The antibody Fv studied here covers a surface of the DNA-directed RNA polymerase subunit Rpo5, from the TACK group, where a short helical stretch meets several strands and their adjoining loops. Aromatic and aliphatic side chains lie there among polar and charged ones.

Target sequence: MKKKIDILEHELVPKHEVLDPKEAAEVLKNLGLHPWQLPWISIDDPVVKAIGAKPGDIVRIYRKSPTAGTSIAYRYVVVDVTKKTEA

Starting design: VH: EVQLVQSGAEVKKPGASVKVSCKASGYTSLSAFIHWVRQAPGQGLEWIGGIYAYNGKAYYRRKFQGRVTMTADTSTSTVYMELSSLRSEDTAVYYCARPRFTRDFSPAPLDYWGQGTLVTVSS VL: DVQVTQSPSSLSASVGDRVTITCRSSQSLLNDDLDNAASWYLHKPGKAPQLLIYDASTRASGVPDRFSGSGSGTDFTLTISSLQPEDFATYYCLQPTGGGLTFGQGTKVEIK

Here is the predicted structure of the unmutated complex.
């Protein structure tokens, strides 16, 4: 089995994980948000593809901060056709 | 260029329903979240709700829950907002709007607006 | 419930004046990505609203540089550095809130 360069292990790419439905619901409830109110990430994003996220999933991102250490961000996976130049 | 073209003005009686359409024209897709916003005479802008066209999921401000239904027809690039049990205070200009698709950290900026649809509710 | 309050509700100003409008939400969203999610709109009668500022401080394409935005969290400010005749309009801020998006009540800017 040939290993390709794993974008998930690239030092410039923060850790991403797909939340299961129960955890996603808990996160949204605690934030008081609907899924669409989160910033979006495209189904075509290389990291989204690599972690197997699907439209409607919520992705947790662990970001490094020079001052705060690690911070947490959430993204809603969407189907976005703005990057397609041909239909 | 993205354009949102809405259906024409409507006059309705109290208790009736109105269904306003919003069609993406030009070379566009309705995979974005489409918002509906209204402005009654002498009032500010009011968010009603929105719909994610690709899966048909709609979200409504609590005030409108039970009276509003939003639907999408992706084959015609059109979304609809239907408001029932109309009252005089529902007289307003209704807008559809959508954010830019470029992935920003905020889904909130409403870059593209329809021209507005005047709905008048009177006896 | 959740309120987004603009101040002032209206003002009269002369061409060339500096105008400052504030926008405050009664709710903090526990999501750092939304700390800068405020946007500002210009609305004239008979026209659709026009996006001026998004992500708190970024001007939309084609918006003159006399418009600037600042703030974070629940408190945001729109500044017009030198008011022009075409800036007579009602200005709205928009913040994400629990249950949806919430516009401020609007600030009507009248030219003296």
């Amino acid at each position: 089995m040939k290993k390709k360069i794993d974008i998930l292990e690239h030092e410039l790419v923060p850790k991403h994980e797909v939340l299961d439905p129960k955890e996603a619901a808990e996160v949204l409830k605690n934030l008081g948000l609907h899924p669409w109110q989160l910033p979006w990430i495209s189904i075509d994003d290389p990291v989204v593809k690599a972690i197997g996220a699907k439209p409607g999933d919520i992705v947790r991102i662990y970001r490094k901060s020079p001052t705060a250490g690690t911070s947490i961000a959430y993204r809603y996976v969407v189907v976005d056709v703005t990057k397609k130049t041909e239909a | 260029e993205v354009q949102l073209v809405q259906s024409g003005a409507e006059v309705k009686k109290p208790g009736a329903s109105v269904k306003v359409s919003c069609k993406a024209s030009g070379y566009t897709s309705l995979s974005a979240f489409i918002h509906w916003v209204r402005q009654a005479p002498g009032q500010g802008l009011e968010w009603i709700g929105g719909i994610y066209a690709y899966n048909g999921k709609a979200y409504y401000r609590r005030k409108f829950q039970g009276r509003v239904t939003m639907t999408a027809d992706t084959s015609t690039s059109t979304v609809y907002m239907e408001l029932s049990s109309l009252r005089s205070e529902d007289t307003a200009v209704y807008y559809c709007a959508r954010p830019r698709f470029t992935r920003d950290f905020s889904p909130a900026p409403l870059d593209y607006w329809g021209q507005g649809t005047l709905v008048t509710v009177s006896s | 419930d959740v309120q987004v309050t603009q101040s002032p509700s209206s003002l009269s100003a002369s061409v060339g004046d500096r105008v400052t409008i504030t926008c405050r939400s009664s709710q903090s969203l526990l999501n750092d990505d939304l700390d800068n999610a405020a946007s500002w709109y210009l609305h004239k009668p008979g026209k659709a609203p026009q996006l001026l500022i998004y992500d708190a401080s970024t001007r939309a394409s084609g918006v003159p540089d006399r418009f600037s935005g600042s703030g974070s969290g629940t408190d945001f400010t729109l500044t017009i550095s030198s008011l022009q005749p075409e800036d007579f309009a009602t200005y709205y801020c928009l913040q994400p809130t629990g249950g949806g998006l919430t516009f401020g009540q609007g600030t009507k800017v009248e030219i003296k």

All structures and outcomes below are computed, with no affinity measurement to support them. Numbering is sequential along each chain and follows no antibody scheme. Binder residues are marked VH or VL, and unmarked residues belong to Rpo5. Each round alters the best design so far, called the reference, and is compared with it.

What happens when VH F33K puts a lysine into CDR-H1? The predicted effect is negative. In the starting design, VH Phe33 lies against two target tryptophans, Trp36 and Trp40. The variant cannot be placed reliably on the target, so its contacts are unknown, but a flexible, charged chain is probably a poor replacement for a ring between these aromatic partners.

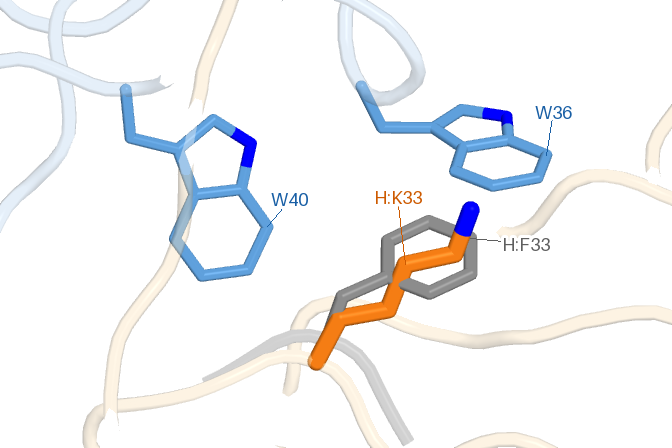
VH F33K, overlaid on the earlier pose, is shown with the old side chain in gray, the new one in orange, and target Trp36 and Trp40 in blue. The close-ups each come from a single predicted structure, whose polar contacts are dashed; a bond that most other predictions lack is treated as absent in the text.

How does VH S29K/F33D fare together with VL G98S? This set is predicted to be deleterious, and its binding pose is uncertain. VH Ser29 and VL Gly98 only graze Val81 and Gly32, respectively, in the reference. Placing an acid beside the tryptophans is therefore the likeliest cost, although the round does not isolate it.

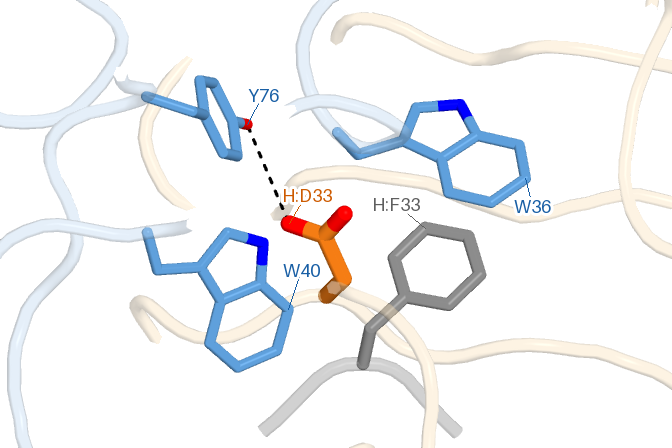
VH F33D is shown with Trp36, Trp40 and Tyr76.

What about VH F33V/F101H, which alters both CDR-H1 and CDR-H3? Again the predicted effect is negative, with no dependable pose. Valine is hydrophobic but may be too short to reach both tryptophans, while histidine puts a more polar ring where VH Phe101 meets Asp80 and Thr82. Either could matter, though all three variants lacking VH Phe33 fall behind.

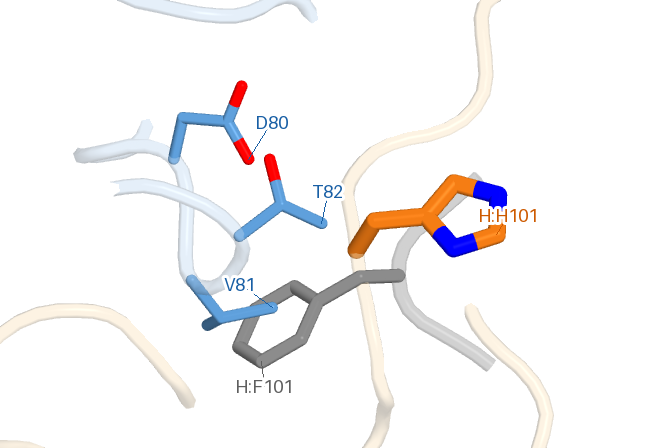
VH F101H appears beside Asp80, Val81 and Thr82.

What does VH F105K do in CDR-H3? It is predicted to be beneficial and becomes the reference. The phenylalanine rests against Arg75, whereas the lysine only brushes Pro39 and Trp40. Neighbouring VH Asp104 gains a salt bridge to Arg75, so removing the ring may let these charges pair. That appears to outweigh the lost contacts of VH Pro107 with Gln37 and VL Leu29 with Leu33.

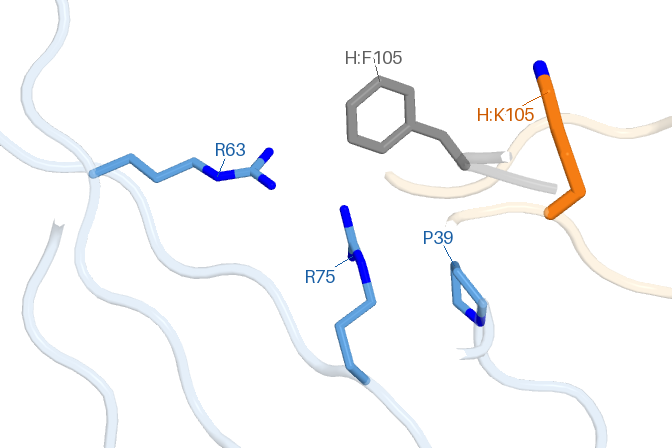
VH F105K is drawn with Pro39, Arg63 and Arg75.

How does CDR-L3 respond to VL G98M? The predicted effect is positive, and the methionine is carried forward. The glycine has no stable contact, but the methionine settles against Gly32, and the backbone of adjacent VL Gly99 gains hydrogen bonds to the Gly32 backbone and to His34. The larger residue plausibly helps seat the loop. Elsewhere, VH Phe101 trades Ser42 for Val81, and VH Ser31 leaves Val79.

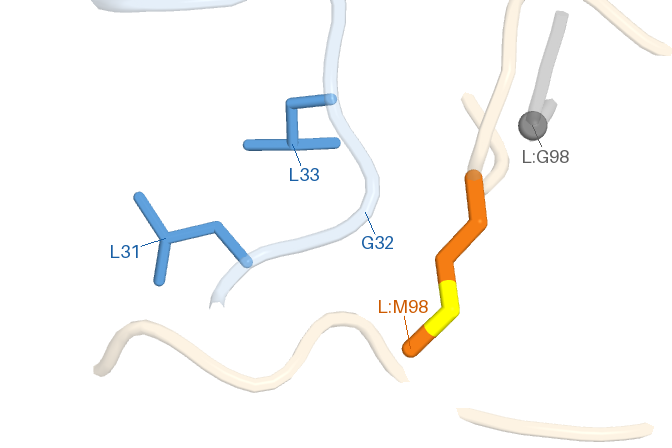
VL G98M is shown near Leu31, Gly32 and Leu33.

What follows when VL D33F exchanges an acid in CDR-L1 for a ring? The substitution is predicted to be neutral, so the reference stands. The aspartate forms salt bridges with Arg63 and Arg75 and touches Ala73, while the phenylalanine leans on Leu31 and Tyr74. Hydrophobic packing seems roughly to repay the lost charge pairing.

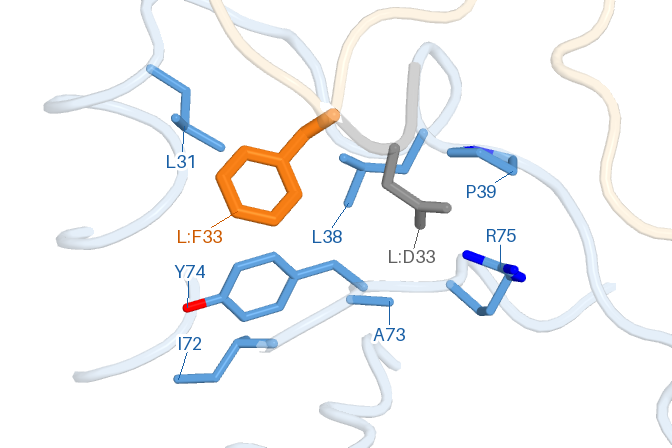
VL D33F is seen among target residues including Leu31, Ala73, Tyr74 and Arg75.

And if VL G99S adds a small side chain next to the new methionine? This is predicted to be deleterious. The glycine's backbone hydrogen bonds to Gly32 and His34 disappear, the serine finds no lasting partner, and VL Met98 comes away from Gly32. Glycine can adopt backbone angles that other residues resist, and this loop may depend on that freedom.

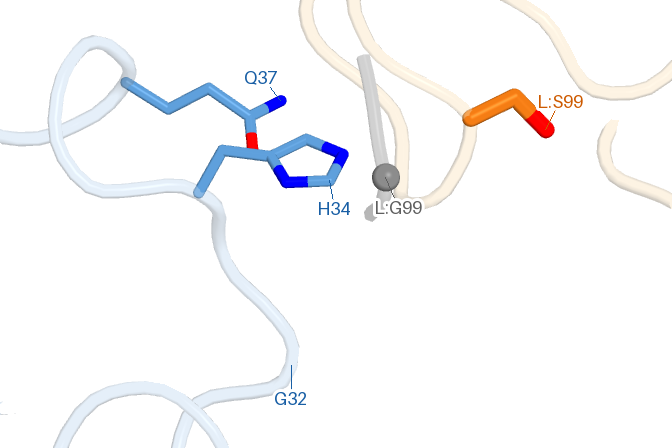
VL G99S appears with Gly32, His34 and Gln37.

Does VH R103K, a swap of one basic residue for another in CDR-H3, make a difference? Its predicted effect is neutral, and the arginine stays. Both side chains form a salt bridge with Asp45, which suggests that the positive charge matters more here than the group carrying it.

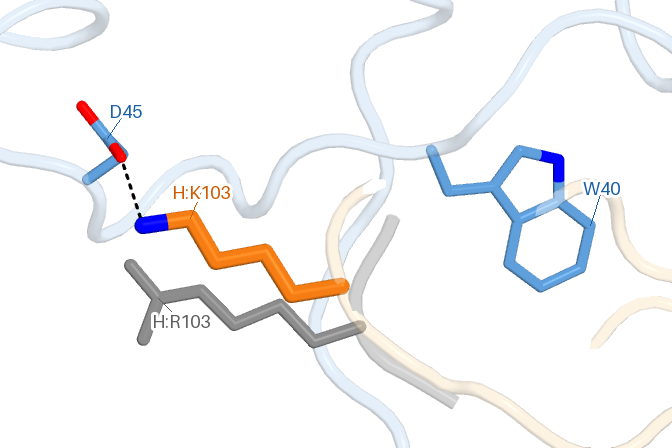
VH R103K is drawn beside Trp40 and Asp45.

What comes of adding acids to CDR-H1 and CDR-H3 with VH G26D/S106D? The pair has a negative predicted effect. VH position 26 merely skims the target's tail, at Glu86 before and Thr85 after. VH Ser106 sits against Gln37, a contact the aspartate does not keep, and the salt bridge from VH Arg103 to Asp45 also goes. The CDR-H3 change looks the more costly, but the two are not tested apart.

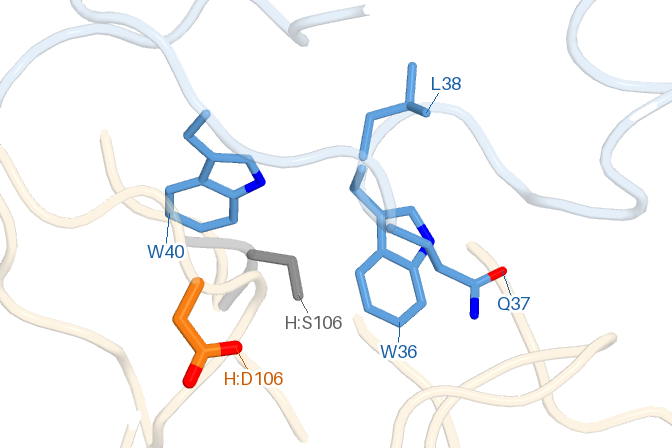
VH S106D is shown with Trp36, Gln37, Leu38 and Trp40.

Where does VH G26D lead when combined with VL N31T/D33R? The combination is predicted to be strongly deleterious, and the pose shifts. The first two substitutions give up only faint contacts, with Glu86 and Tyr74. The third replaces the partner of Arg63 and Arg75 with another arginine, which ends up against target Leu33. Charge repulsion is a plausible cause of the shift, in which VH Asp104 and VL Gly99 lose their backbone hydrogen bonds to Trp40 and Gly32, respectively.

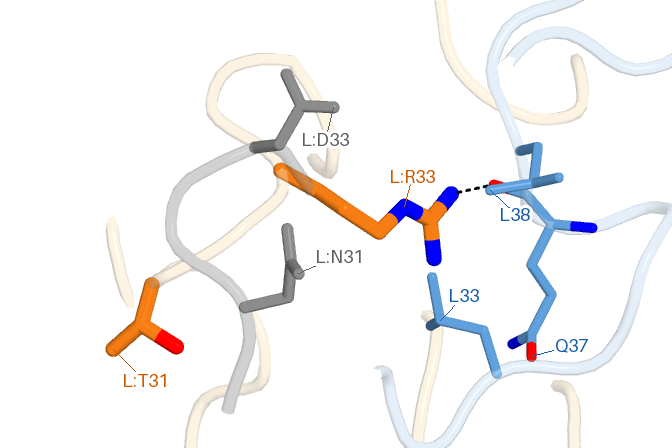
VL N31T/D33R is shown with Leu33, Gln37 and Leu38, the old binder overlaid on the new pose.

How does VH Y27S/S106L compare with the reference? Its predicted effect is negative. VH position 27 holds no steady contact in either form, while the leucine meets Pro39 in place of the serine's partner, Gln37. CDR-H3 also loses its salt bridge to Asp45 and its backbone hydrogen bond to Trp40. A small, uncharged residue may suit VH position 106, though both replacements tried come with a second substitution.

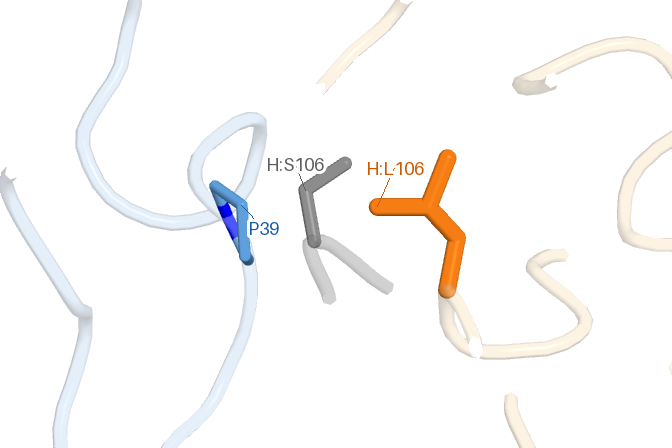
VH S106L is shown with Pro39, the old binder superimposed on the new pose.

What if VH P99N/D104N puts two asparagines into CDR-H3? Together they are predicted to be beneficial, and both enter the reference. VH Asn99 lies against Trp40, where the proline has no consistent contact in the preceding design. VH Asn104 keeps the backbone hydrogen bond to Trp40 and holds Arg75 by a hydrogen bond instead of a salt bridge. VH Tyr52 also reaches Pro55, and VH Arg98 reaches Val81. The loop may fit better overall, but neither substitution can claim the gain alone.

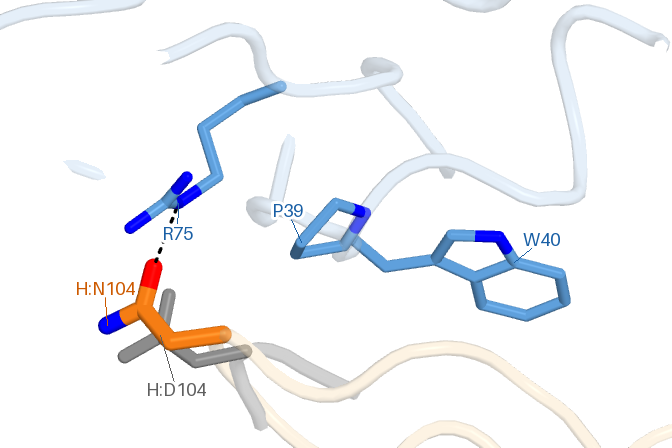
VH D104N appears with Pro39, Trp40 and Arg75.

What is the result of VH S29R/L30V/F101I? The predicted effect is negative, despite new CDR-H1 contacts from previously idle positions: VH Arg29 pairs with Glu86, and VH Val30 meets Val79 and Val81. In the reference, VH Phe101 spans Trp40, Ile41, Ser42, Val78 and Asp80, whereas isoleucine lets go of Ile41 and Ser42 and picks up Val81. A broad ring may cover these strands better than a branched chain, although losses elsewhere, including the VL Gly99 hydrogen bond to His34, could contribute.

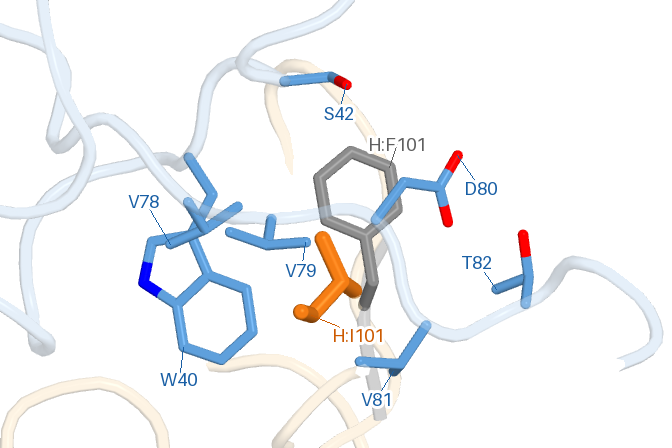
VH F101I is drawn with target residues including Trp40, Ser42, Val78, Asp80 and Val81.

How does the design take VH Y52F/R98F/N104Q? The predicted effect is strongly negative. In CDR-H2, VH Tyr52 contacts Pro55, Tyr76 and Val78 and hydrogen-bonds to the Val79 backbone. Phenylalanine, lacking the hydroxyl, loses that bond and lies against Trp36 and Tyr76. Glutamine, one methylene longer than VH Asn104, keeps neither the bond to Trp40 nor the one to Arg75. Since VH position 98 touches Val81 either way, the lost hydrogen bonds are the likelier explanation, along with a broken salt bridge to Asp45.

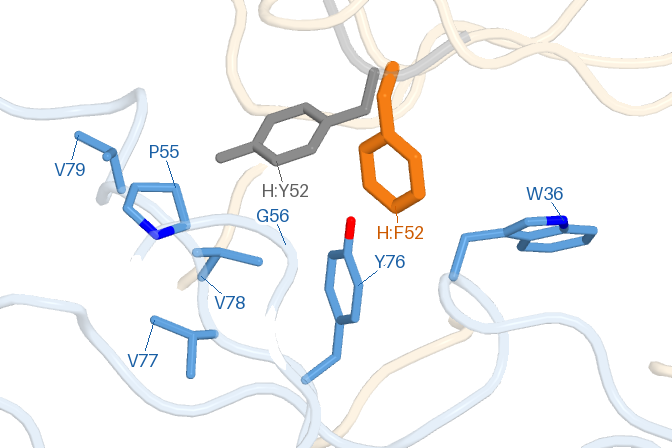
VH Y52F is seen among target residues including Trp36, Pro55, Tyr76, Val78 and Val79.

What happens when VH S31G accompanies VL D33F/P96S? This round is predicted to be beneficial, and all three substitutions are kept. VL Phe33 gives up the aspartate's salt bridges and nestles against Leu31, Ile72, Ala73 and Tyr74. VL Ser96 adds a hydrogen bond to Gln37 where proline has no steady contact, and VH Gly31 trades the serine's contact with Val79 for a light touch on Val81. Because VL D33F alone is neutral in an earlier reference, the gain probably depends on its companions or on the changed background.

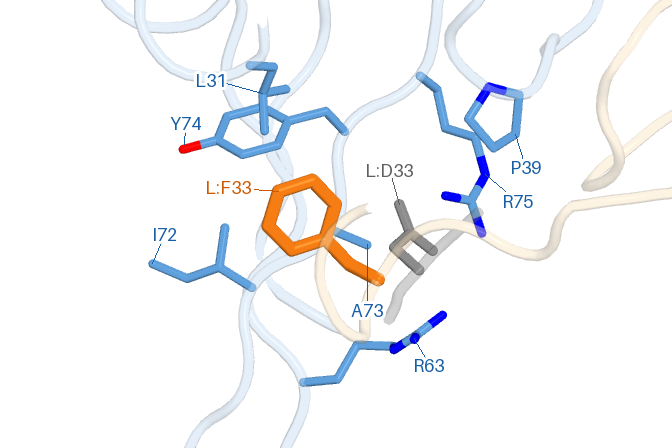
VL D33F is shown with target residues including Leu31, Arg63, Ile72, Ala73, Tyr74 and Arg75.

What does VL G100P bring to CDR-L3? It is predicted to be strongly deleterious. The glycine's backbone hydrogen-bonds to Gln37, while the proline only grazes His34. VL Ser96 and VL Thr97 lose their bonds to Gln37 too, and VL Gly99 switches from His34 to Gln37. Proline restricts the backbone and has no amide hydrogen to donate, so it probably disturbs the whole network around this glutamine.

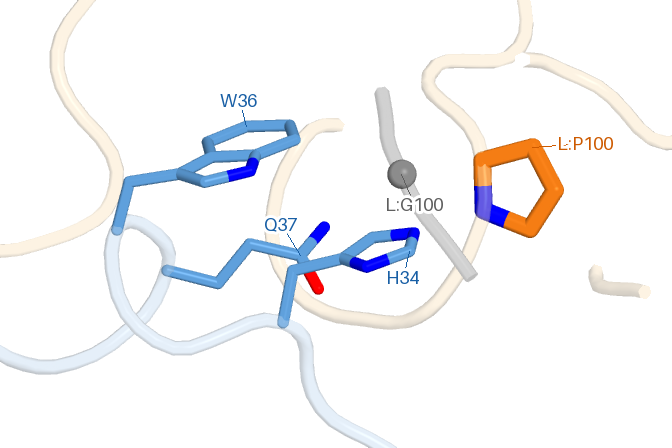
VL G100P appears beside His34, Trp36 and Gln37.

How does VH T28W/H35R/R98E turn out? The predicted effect is negative, leaving the reference unchanged. The tryptophan loses the threonine's marginal contact with Val81, and the glutamate scarcely reaches that valine, against which VH Arg98 rests. VH Arg35 still meets Trp36, as the histidine does. Looser packing at Val81 or a new charge beside Trp36 may be responsible, but the contacts do not settle it.

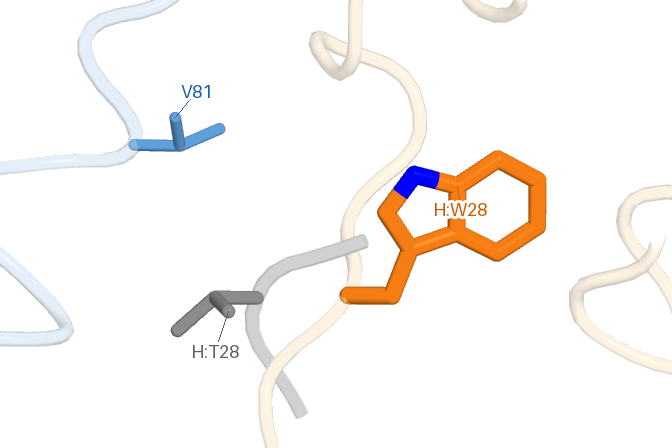
VH T28W is drawn with Val81.

The best design overall comes from the round that combines VH S31G with VL D33F/P96S. It carries VH S31G/P99N/D104N/F105K and VL D33F/P96S/G98M. Relative to the start, their joint predicted effect is strongly positive, and the interface is modelled with confidence.

Final design: VH: EVQLVQSGAEVKKPGASVKVSCKASGYTSLGAFIHWVRQAPGQGLEWIGGIYAYNGKAYYRRKFQGRVTMTADTSTSTVYMELSSLRSEDTAVYYCARNRFTRNKSPAPLDYWGQGTLVTVSS VL: DVQVTQSPSSLSASVGDRVTITCRSSQSLLNDFLDNAASWYLHKPGKAPQLLIYDASTRASGVPDRFSGSGSGTDFTLTISSLQPEDFATYYCLQSTMGGLTFGQGTKVEIK

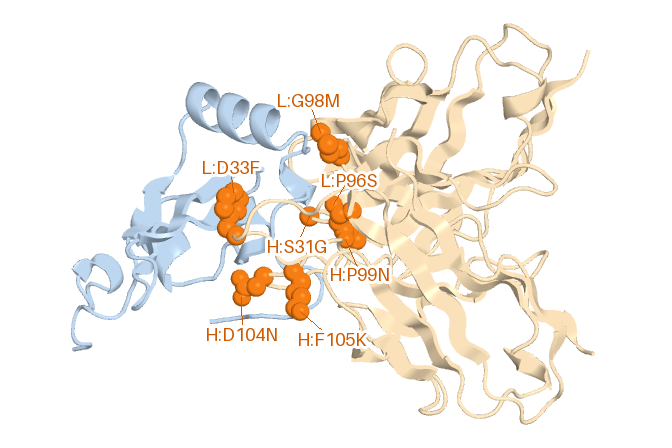
The final complex is shown with Rpo5 in pale blue, the binder in pale orange, and side chains that differ from the start as orange spheres.

For this target, the predictions favor an aromatic core. VH Phe33 lies against Trp36 and Trp40, VH Phe101 spreads across the strands, and VH Tyr52 combines packing with a hydrogen bond to Val79. VH His35, VH Trp47, VH Tyr59 and VL Leu101 complete the surroundings of Trp36. In CDR-H3, the favored pattern is asparagine at VH positions 99 and 104, a positive charge at VH 103 facing Asp45, lysine over phenylalanine at VH 105, and a small serine at VH 106.

On the light chain, the predictions favor a CDR-L3 that hydrogen-bonds to Gly32, His34 and Gln37, with VL Ser96, VL Thr97, VL Met98 and glycines at VL 99 and 100. VL position 33 can use either an acid for the target's arginines or a ring for the hydrophobic patch beside them. The predictions argue against charged or small replacements for VH Phe33 and against replacing either of those glycines. Less directly, since the evidence comes from combined substitutions, they also discourage a positive charge at VL 33, removal of the VH Tyr52 hydroxyl, and a longer side chain at VH 104.